The target is ThiS from Sulfolobaceae, a small sulfur-carrier protein of thiamine biosynthesis. The site combines a hydrophobic patch on its strands with a loop stretch where glycine, leucine and proline lie between acidic residues.

Target sequence: MKVTVQLVRENKEIVVELPEKATVKDLLKKIGYRVQGSVVVKDGLPIVEDERLNDGDKVQVFLAASGG

Starting antibody Fv: VH: EVQLLESGGGLVQPGGSLRLSCAASGFTSSIYRESWVRQAPGKGLEWVSSILSIFNLTYYADSVKGRFTISRDNSKNTLYLQMNSLRAEDTAVYYCARIDFELGRVRFLGHVWGQGTTVTVSS VL: QAVLTQPASLSASPGASASLTCTLRSGISVGHTNIYWYQQKPGSPPQYLLRYNSDSHKQQGSGVPSRFSGSKDASANAGILLISGLQSEDEADYYCMIFRDNKEVFGGGTKLTVL

Predicted starting complex, target first:
């Protein structure tokens, strides 16, 4: 499957190829981001690390600041 | 649990303006989505606008883009909806709603609604 | 075509079960979609009932009785709210909702009558 990823800190958009049934955790590992300390937003909502992604999904990836 | 209280509804003429407020109290998290959802008399729920605490990202329904502005005053823990160029079809009860998330695991904590405030747009 | 379609009304007897469907538009698969359910009684705001994606990825709203549960019918591309052991206070409007394209998308609602 292919997922479009906006890397907000880097002001950059990439397309990431993932296995079927891949999760947010798999995406973060693929792009070299730590699972702890990253927030993935899909459709204006933070999504959890073990949530599955769909082909054609668009997500934004943020580094969460300690204490917000 | 967070509690939400809307205010600012009233009767206005077409083309007029109103500002709605939603005061939040009780437990709050640093990751949340706050929304305005409206319901016309005898009709269903229609999402209007949202703000996400992460970078204060804002989202609008197409029917209100350019006329409504969502904003937040963090010092007062209060959400606002500035409504301009009001039309008869904007007549509804406006609900404030909020989703909180736990930081660290990004865990959904629940979805809370206020009691609503009524906006009537008529001559 | 509406994004979410709900039947306008449904009737069921006290003590029976009701299955409320929320059908997603062609092109949106129910399989990986979180479906949110709300109850609304006349003159009151909506109240969150539950979220369902799968049996391992779901959440019951605070104070919501376990007789309310979520499921999916993949062949119909639909989310389902099951209410078992129906009581007269379950008579209400029920809405489904999904997040899509940064929006909250609600179904048209189902009026459940318990008689």
């Amino acid at each position: 499957m292919k997922v479009t990823v906006q890397l907000v800190r880097e002001n950059k958009e990439i397309v990431v190829e993932l296995p079927e049934k891949a999760t947010v955790k798999d995406l973060l590992k693929k792009i070299g981001y730590r699972v702890q300390g990253s927030v993935v937003v899909k459709d204006g909502l933070p999504i959890v690390e073990d949530e599955r992604l769909n082909d054609g999904d668009k997500v934004q990836v943020f580094l969460a600041a300690s204490g917000g | 649990e967070v509690q939400l209280l809307e205010s600012g509804g009233g009767l206005v003429q077409p083309g007029g303006s109103l500002r709605l407020s939603c005061a939040a109290s009780g437990f709050t998290s640093s990751i949340y989505r706050e929304s305005w959802v409206r319901q016309a008399p005898g009709k269903g729920l229609e999402w209007v606008s949202s703000i996400l605490s992460i970078f204060n990202l804002t989202y609008y329904a197409d029917s209100v883009k350019g006329r409504f502005t969502i904003s937040r005053d963090n010092s007062k823990n209060t959400l606002y909806l500035q409504m301009n160029s009001l039309r008869a079809e904007d007549t509804a009860v406006y609900y404030c709603a909020r989703i909180d998330f736990e930081l660290g695991r990004v865990r959904f904590l629940g979805h809370v609604w206020g009691q609503g405030t009524t906006v009537t747009v008529s001559s | 075509q509406a994004v979410l379609t709900q039947p306008a009304s449904l009737s069921a007897s006290p003590g029976a079960s009701a299955s409320l469907t929320c059908t997603l538009r062609s092109g949106i698969s129910v399989g990986h979609t979180n479906i949110y359910w709300y109850q609304q009684k006349p003159g009151s705001p909506p109240q969150y009932l539950l979220r369902y994606n799968s049996d391992s990825h779901k959440q019951q709203g605070s104070g919501v009785p376990s007789r309310f549960s979520g499921s999916k019918d993949a062949s119909a591309n639909a989310g389902i709210l099951l209410i078992s052991g129906l009581q007269s206070e379950d008579e209400a409007d029920y809405y489904c909702m999904i997040f899509r394209d940064n929006k909250e998308v609600f179904g048209g609602g189902t009026k459940l009558t318990v008689l």

Every structure and every effect on binding described here is computed, not measured. Numbering is sequential along each chain; binder residues carry VH or VL, and unprefixed residues belong to ThiS. Each design is compared with the template, the best variant so far.

The first design combines VH Phe55→Val, VL His32→Gln and VL His57→Arg. The phenylalanine rests on Val8 and Phe62, VL His32 lies against Arg52 and hydrogen-bonds to Asn54, and VL His57 grazes Val48 and Glu51. The set is predicted to be neutral. The valine keeps only Phe62, the glutamine loses the hydrogen bond, the arginine brushes Glu51 and Arg52, and VH Ile54 leaves the strands. The contacts don't explain why these losses cost so little.

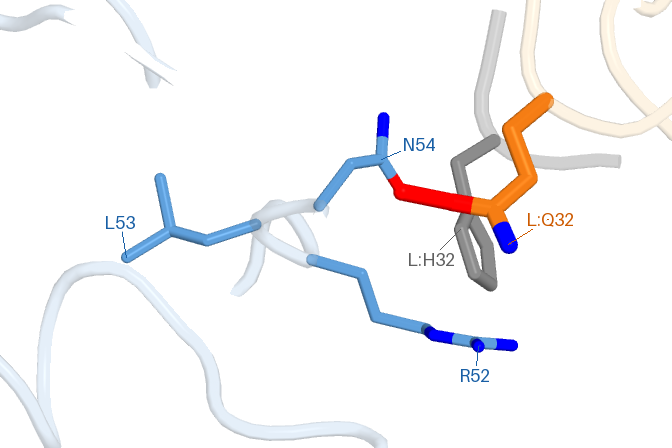
VL His32→Gln, old side chain gray and new orange, with Arg52 and Asn54 of ThiS in blue. Dashes in these pictures mark polar contacts in a single prediction; some don't hold up in repeat predictions, and the text doesn't count them.

Next come VH Phe101→Ile, where the CDR-H3 ring covers Leu45 and Pro46, and VL Asp101→Ser, where the backbone hydrogen-bonds to Asp43. The pair is predicted to be harmless but is not kept. The isoleucine holds Pro46 while VH Ile99 takes up Leu45, perhaps compensating. The serine preserves the backbone bond and removes a like-charge pairing, without evident gain.

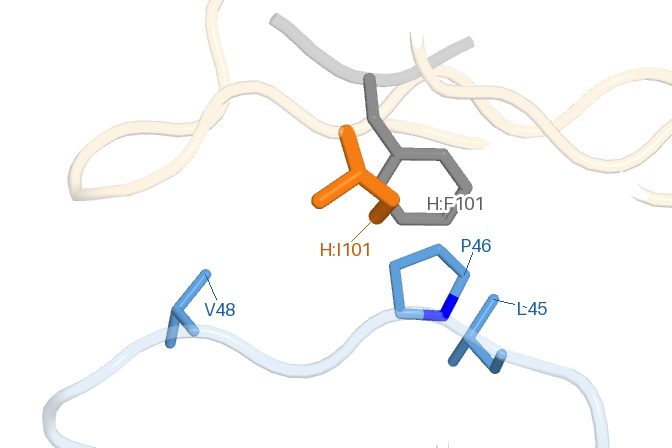
VH Phe101→Ile beside Leu45 and Pro46.

VH Arg33→Tyr replaces a hydrogen-bond donor to the Gly44 backbone, and VH Val106→His a residue sitting on Pro46 and Val48; VL His57→Arg accompanies them. Predicted binding is about unchanged. The tyrosine finds Leu45, the histidine Val39, and the arginine the like-charged Arg52. New packing may offset the lost bond.

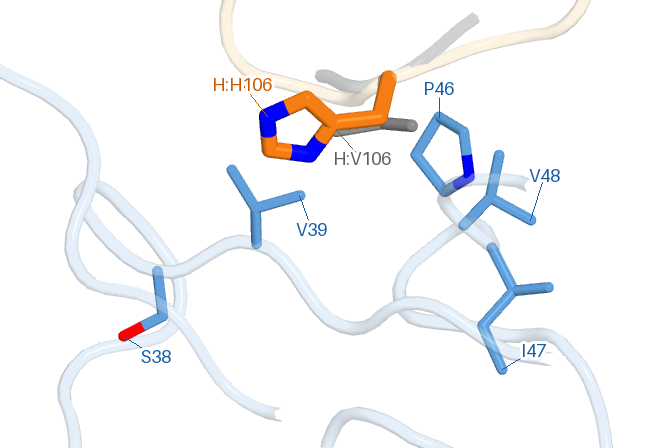
VH Val106→His among Val39, Pro46 and Val48.

In CDR-H3, VH Leu103→Ile alters a residue that just reaches Ala64, and VH Arg105→Asn one with no lasting contact. This is expected to make no real difference. The isoleucine has no stable partner and the asparagine only skims Val48 and Glu49, so both seem peripheral.

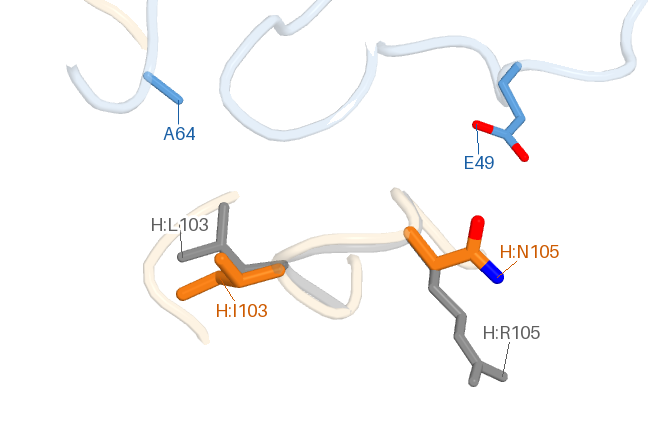
VH Arg105→Asn and VH Leu103→Ile with Glu49 and Ala64.

In CDR-H2, VH Leu52→Met changes the residue over Val41 and Pro46, and VH Tyr59→Asn the ring against Gly44. By the model, this design is about as likely to bind as the template. The asparagine loses contact, but the flexible methionine spans Gly44 and Pro46, possibly covering for it.

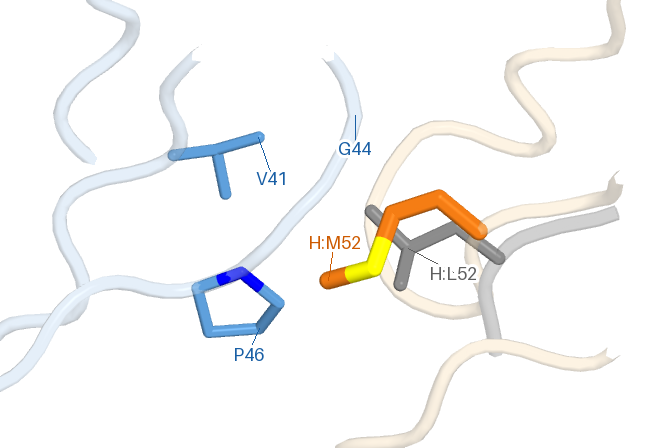
VH Leu52→Met near Val41, Gly44 and Pro46.

VH Val106→Ile adds a carbon over Pro46 and Val48, while VL Asn34→Tyr replaces a CDR-L1 hydrogen-bond partner of Glu51. The result is a better predicted binder and becomes the template. The isoleucine sits on Pro46, the tyrosine lies against Glu51, and VL His57 gains a hydrogen bond to Asp50, though VH Ile31 eases off Pro46. A closer fit along the acidic stretch may be responsible, but neither swap can be credited alone.

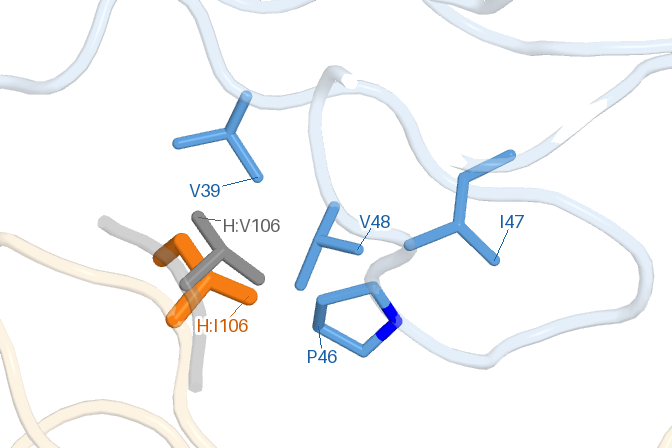
VH Val106→Ile beside Pro46 and Val48.

VL Tyr34→Gly then strips away the ring lying on Glu51. The swap is predicted to be neutral, and the tyrosine stays. Glycine makes no lasting contact, which suggests that the ring's packing is dispensable.

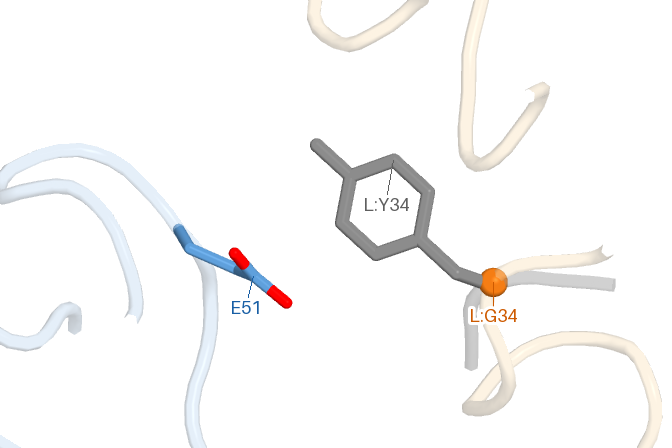
VL Tyr34→Gly opposite Glu51.

The next design joins VH Arg33→Asp, VH Leu52→Trp and VL His57→Asn, at residues that respectively bond to Gly44, cover Val41 and bond to Asp50. It is expected to hurt badly. No reliable pose emerges, so there are no contacts to interpret. An added carboxylate near an acidic loop, or an indole in a leucine's space, could be to blame.

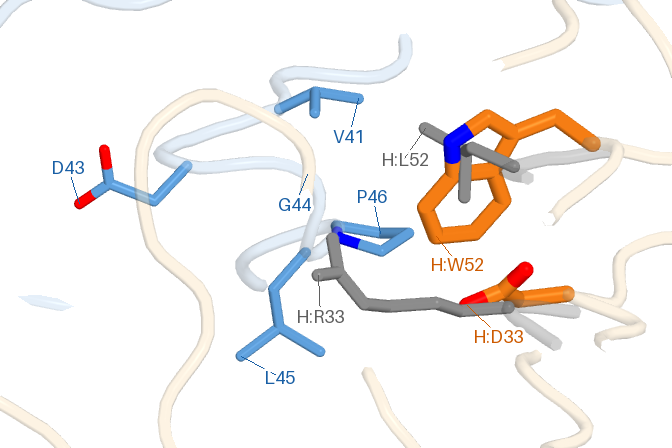
VH Leu52→Trp and VH Arg33→Asp with Val41, Asp43 and Gly44.

VL Arg100→His changes a CDR-L3 residue at the fringe of Asp43. It is predicted to be harmless. The histidine's contact is equally faint, so the arginine's charge probably contributes little.

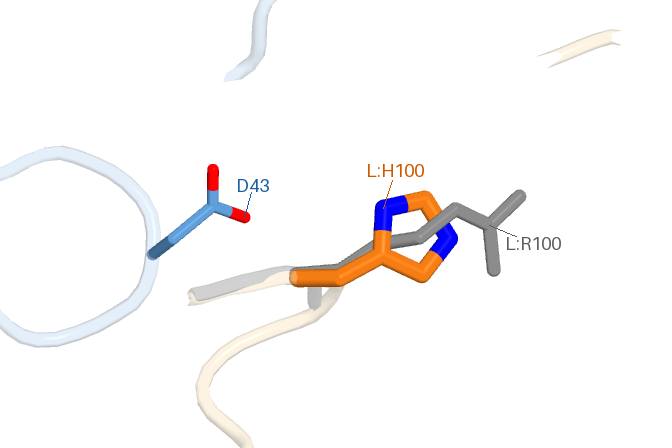
VL Arg100→His near Asp43.

VH Leu57→Tyr and VH Phe101→Trp enlarge two side chains, the first resting on Phe62, the second on Leu45 and Pro46. This is a poorer predicted binder. The tryptophan keeps both partners, but the tyrosine trades Phe62 for glancing contacts with Val8 and Gln60, and VL Tyr34 comes off Glu51. The extra bulk may unsettle the fit.

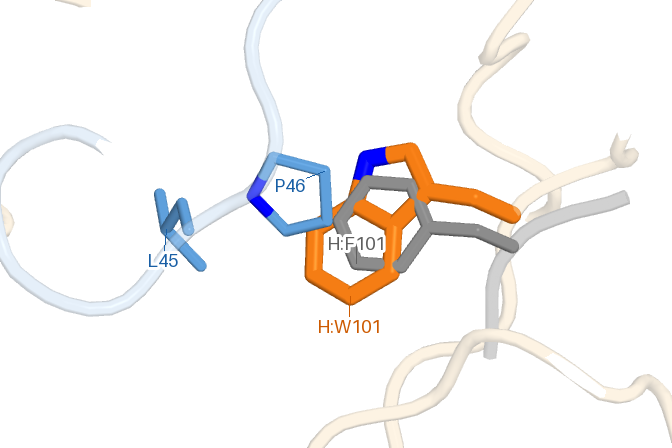
VH Phe101→Trp over Leu45 and Pro46.

VL Arg51→Leu, in the framework, and VL Lys103→Tyr, in CDR-L3, replace residues that lightly touch Leu45 and Asp43 respectively. The pair is predicted to be deleterious. Neither newcomer holds a contact, VL His57 loses its bond to Asp50, and VH Phe55 leaves Val8. Removing two positive charges near an acidic surface is a plausible cause.

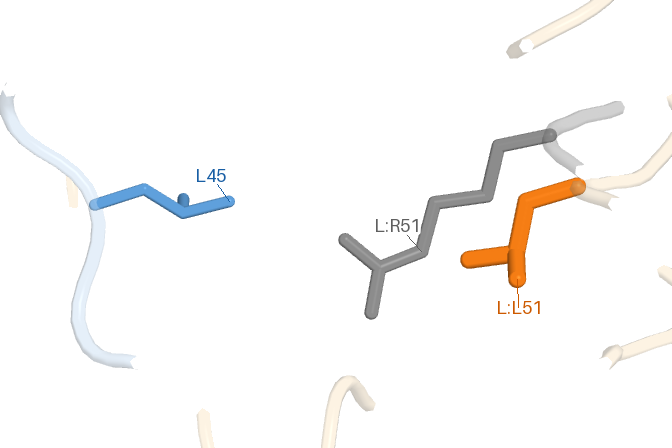
VL Arg51→Leu near Leu45.

VL Arg51→Leu appears again with VH Arg33→Phe, at the donor to Gly44, and VH Ile106→Phe, over Pro46. By the model, this design is far less likely to bind. Its placement is too uncertain to read. The earlier tyrosine and histidine at these VH positions are tolerated, so rings alone are an unconvincing explanation; losing both arginines may matter.

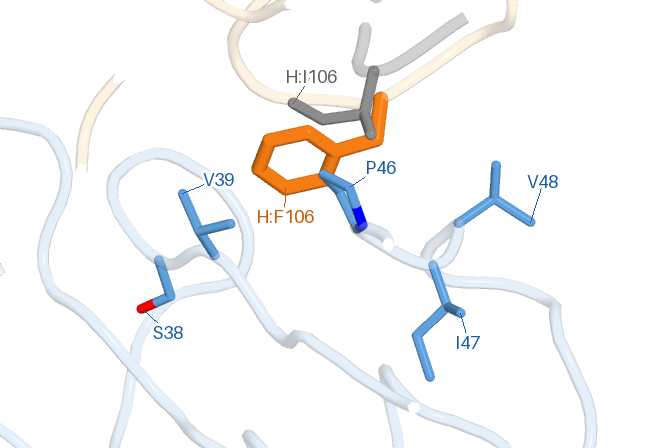
VH Ile106→Phe among Val39, Pro46 and Val48.

VH Ile54→Leu, VH Ile106→Pro and VL His57→Tyr alter contacts with Phe62, Pro46 and Asp50 respectively. Together they are predicted to be neutral. Each substitute seems to fill the old role: leucine covers Phe62 plus Val39, proline stays on Pro46, and tyrosine bonds to the Asp50 backbone while reaching Glu51.

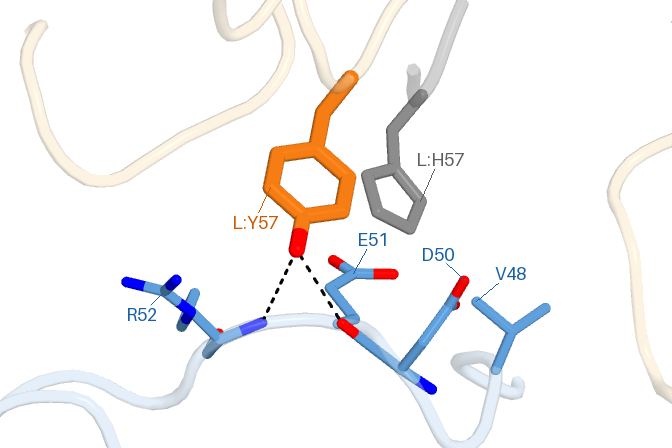
VL His57→Tyr beside Asp50 and Glu51.

Another design carries VH Ile31→Val, at the edge of Pro46, VH Leu57→Asp, on Phe62, and VL Asn102→Pro, where the asparagine lies against Asp43 and bonds to the Gly44 backbone. It is predicted to be strongly deleterious. The valine settles on Pro46, but the aspartate abandons Phe62 and the proline only grazes the loop. Charge suits an aromatic patch poorly and proline cannot donate a hydrogen bond, so either could contribute.

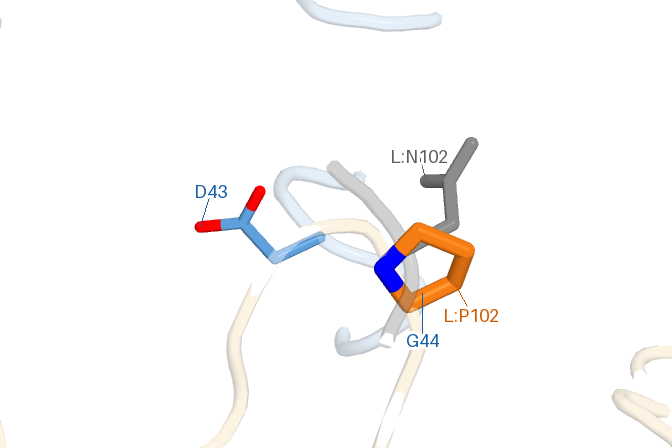
VL Asn102→Pro at Asp43 and Gly44.

VH Phe55→Gly, alone, removes the CDR-H2 ring lying on Val8 and Phe62. It is expected to help greatly, and this design becomes the template. The glycine scarcely reaches Phe62, so contacts don't explain the gain. Since valine here, albeit with other swaps, brings no benefit, glycine's backbone freedom or complete lack of a side chain may let the loop sit better.

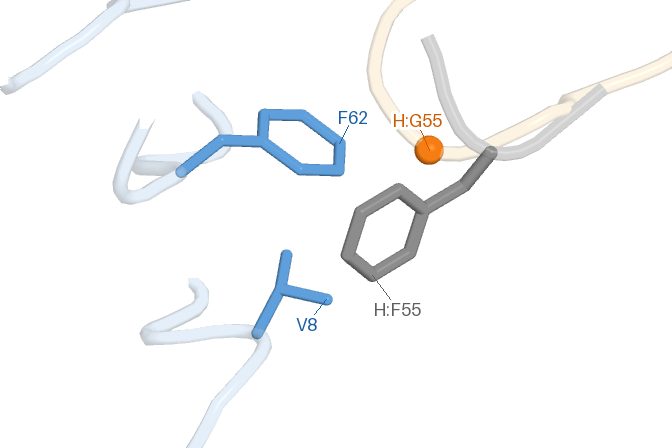
VH Phe55→Gly with Val8 and Phe62.

VH Tyr59→Ser and VL Asn102→Lys both change residues touching Gly44, the asparagine also hydrogen-bonding to its backbone. The design is a poorer predicted binder. The serine loses contact, and the lysine keeps only Asp43. An earlier design tolerates losing this tyrosine, so the missing hydrogen bond is the likelier cause.

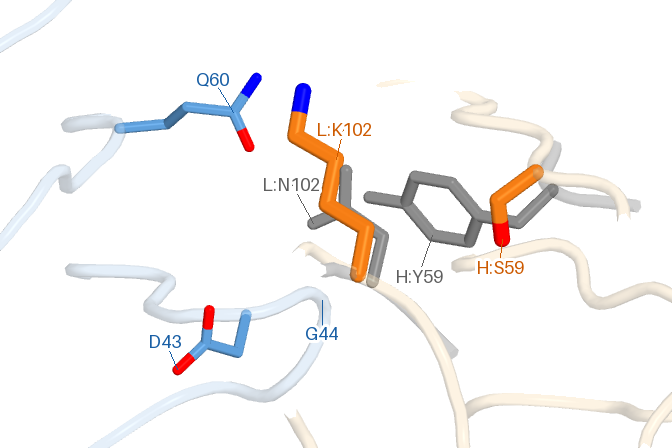
VL Asn102→Lys and VH Tyr59→Ser around Asp43 and Gly44.

VH Ile106→Val restores the smaller residue over Pro46, alongside VH Leu103→Ser and VL Ser29→Asn, where neither old residue holds a contact. The set is predicted to be beneficial and is carried forward. The valine keeps Pro46 and the other two remain off the target, so the contacts offer no explanation.

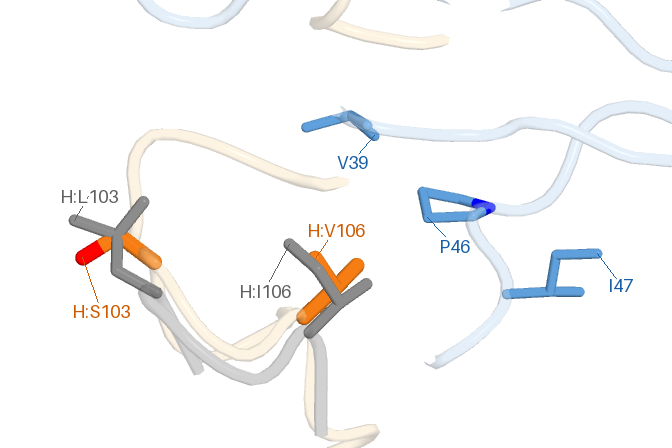
VH Ile106→Val and VH Leu103→Ser with Val39, Pro46 and Ile47.

This last design is the best of the series and a far better predicted binder than the start, from which it differs by VH Phe55→Gly, VH Leu103→Ser, VL Ser29→Asn and VL Asn34→Tyr.

Final sequence: VH: EVQLLESGGGLVQPGGSLRLSCAASGFTSSIYRESWVRQAPGKGLEWVSSILSIGNLTYYADSVKGRFTISRDNSKNTLYLQMNSLRAEDTAVYYCARIDFESGRVRFLGHVWGQGTTVTVSS VL: QAVLTQPASLSASPGASASLTCTLRSGINVGHTYIYWYQQKPGSPPQYLLRYNSDSHKQQGSGVPSRFSGSKDASANAGILLISGLQSEDEADYYCMIFRDNKEVFGGGTKLTVL

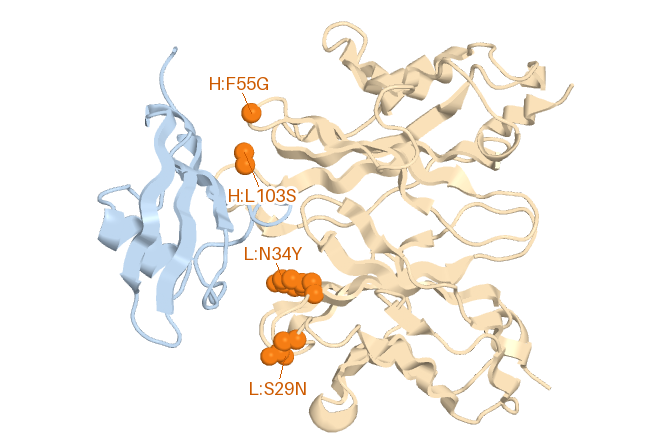
The final complex, with ThiS pale blue, the Fv pale orange and side chains that differ from the start as orange spheres.

The predictions favor a binder that hydrogen-bonds to the Gly44 backbone and surrounds it with moderately sized hydrophobic groups. VL Asn102 and VH Arg33 supply the bonds, the asparagine appearing harder to replace. VH Leu52, VH Phe101, VL Phe99 and a compact residue such as VH Val106 cover Val41, Leu45 and Pro46. VH Ile54 takes Val39 and Phe62, with glycine strongly preferred next door at VH position 55. VL His32, VL Tyr34, VL Asn53 and VL His57 offer polar groups to Asn54, Glu51 and Asp50, an edge that seems more forgiving.

The changes to avoid all come from combined swaps, so individual blame is uncertain. The predictions disfavor designs that lose VL Asn102, put aspartate at VH position 33 or 57, put tryptophan at VH position 52 or 101, or remove VL Arg51 along with another positive charge near this acidic site.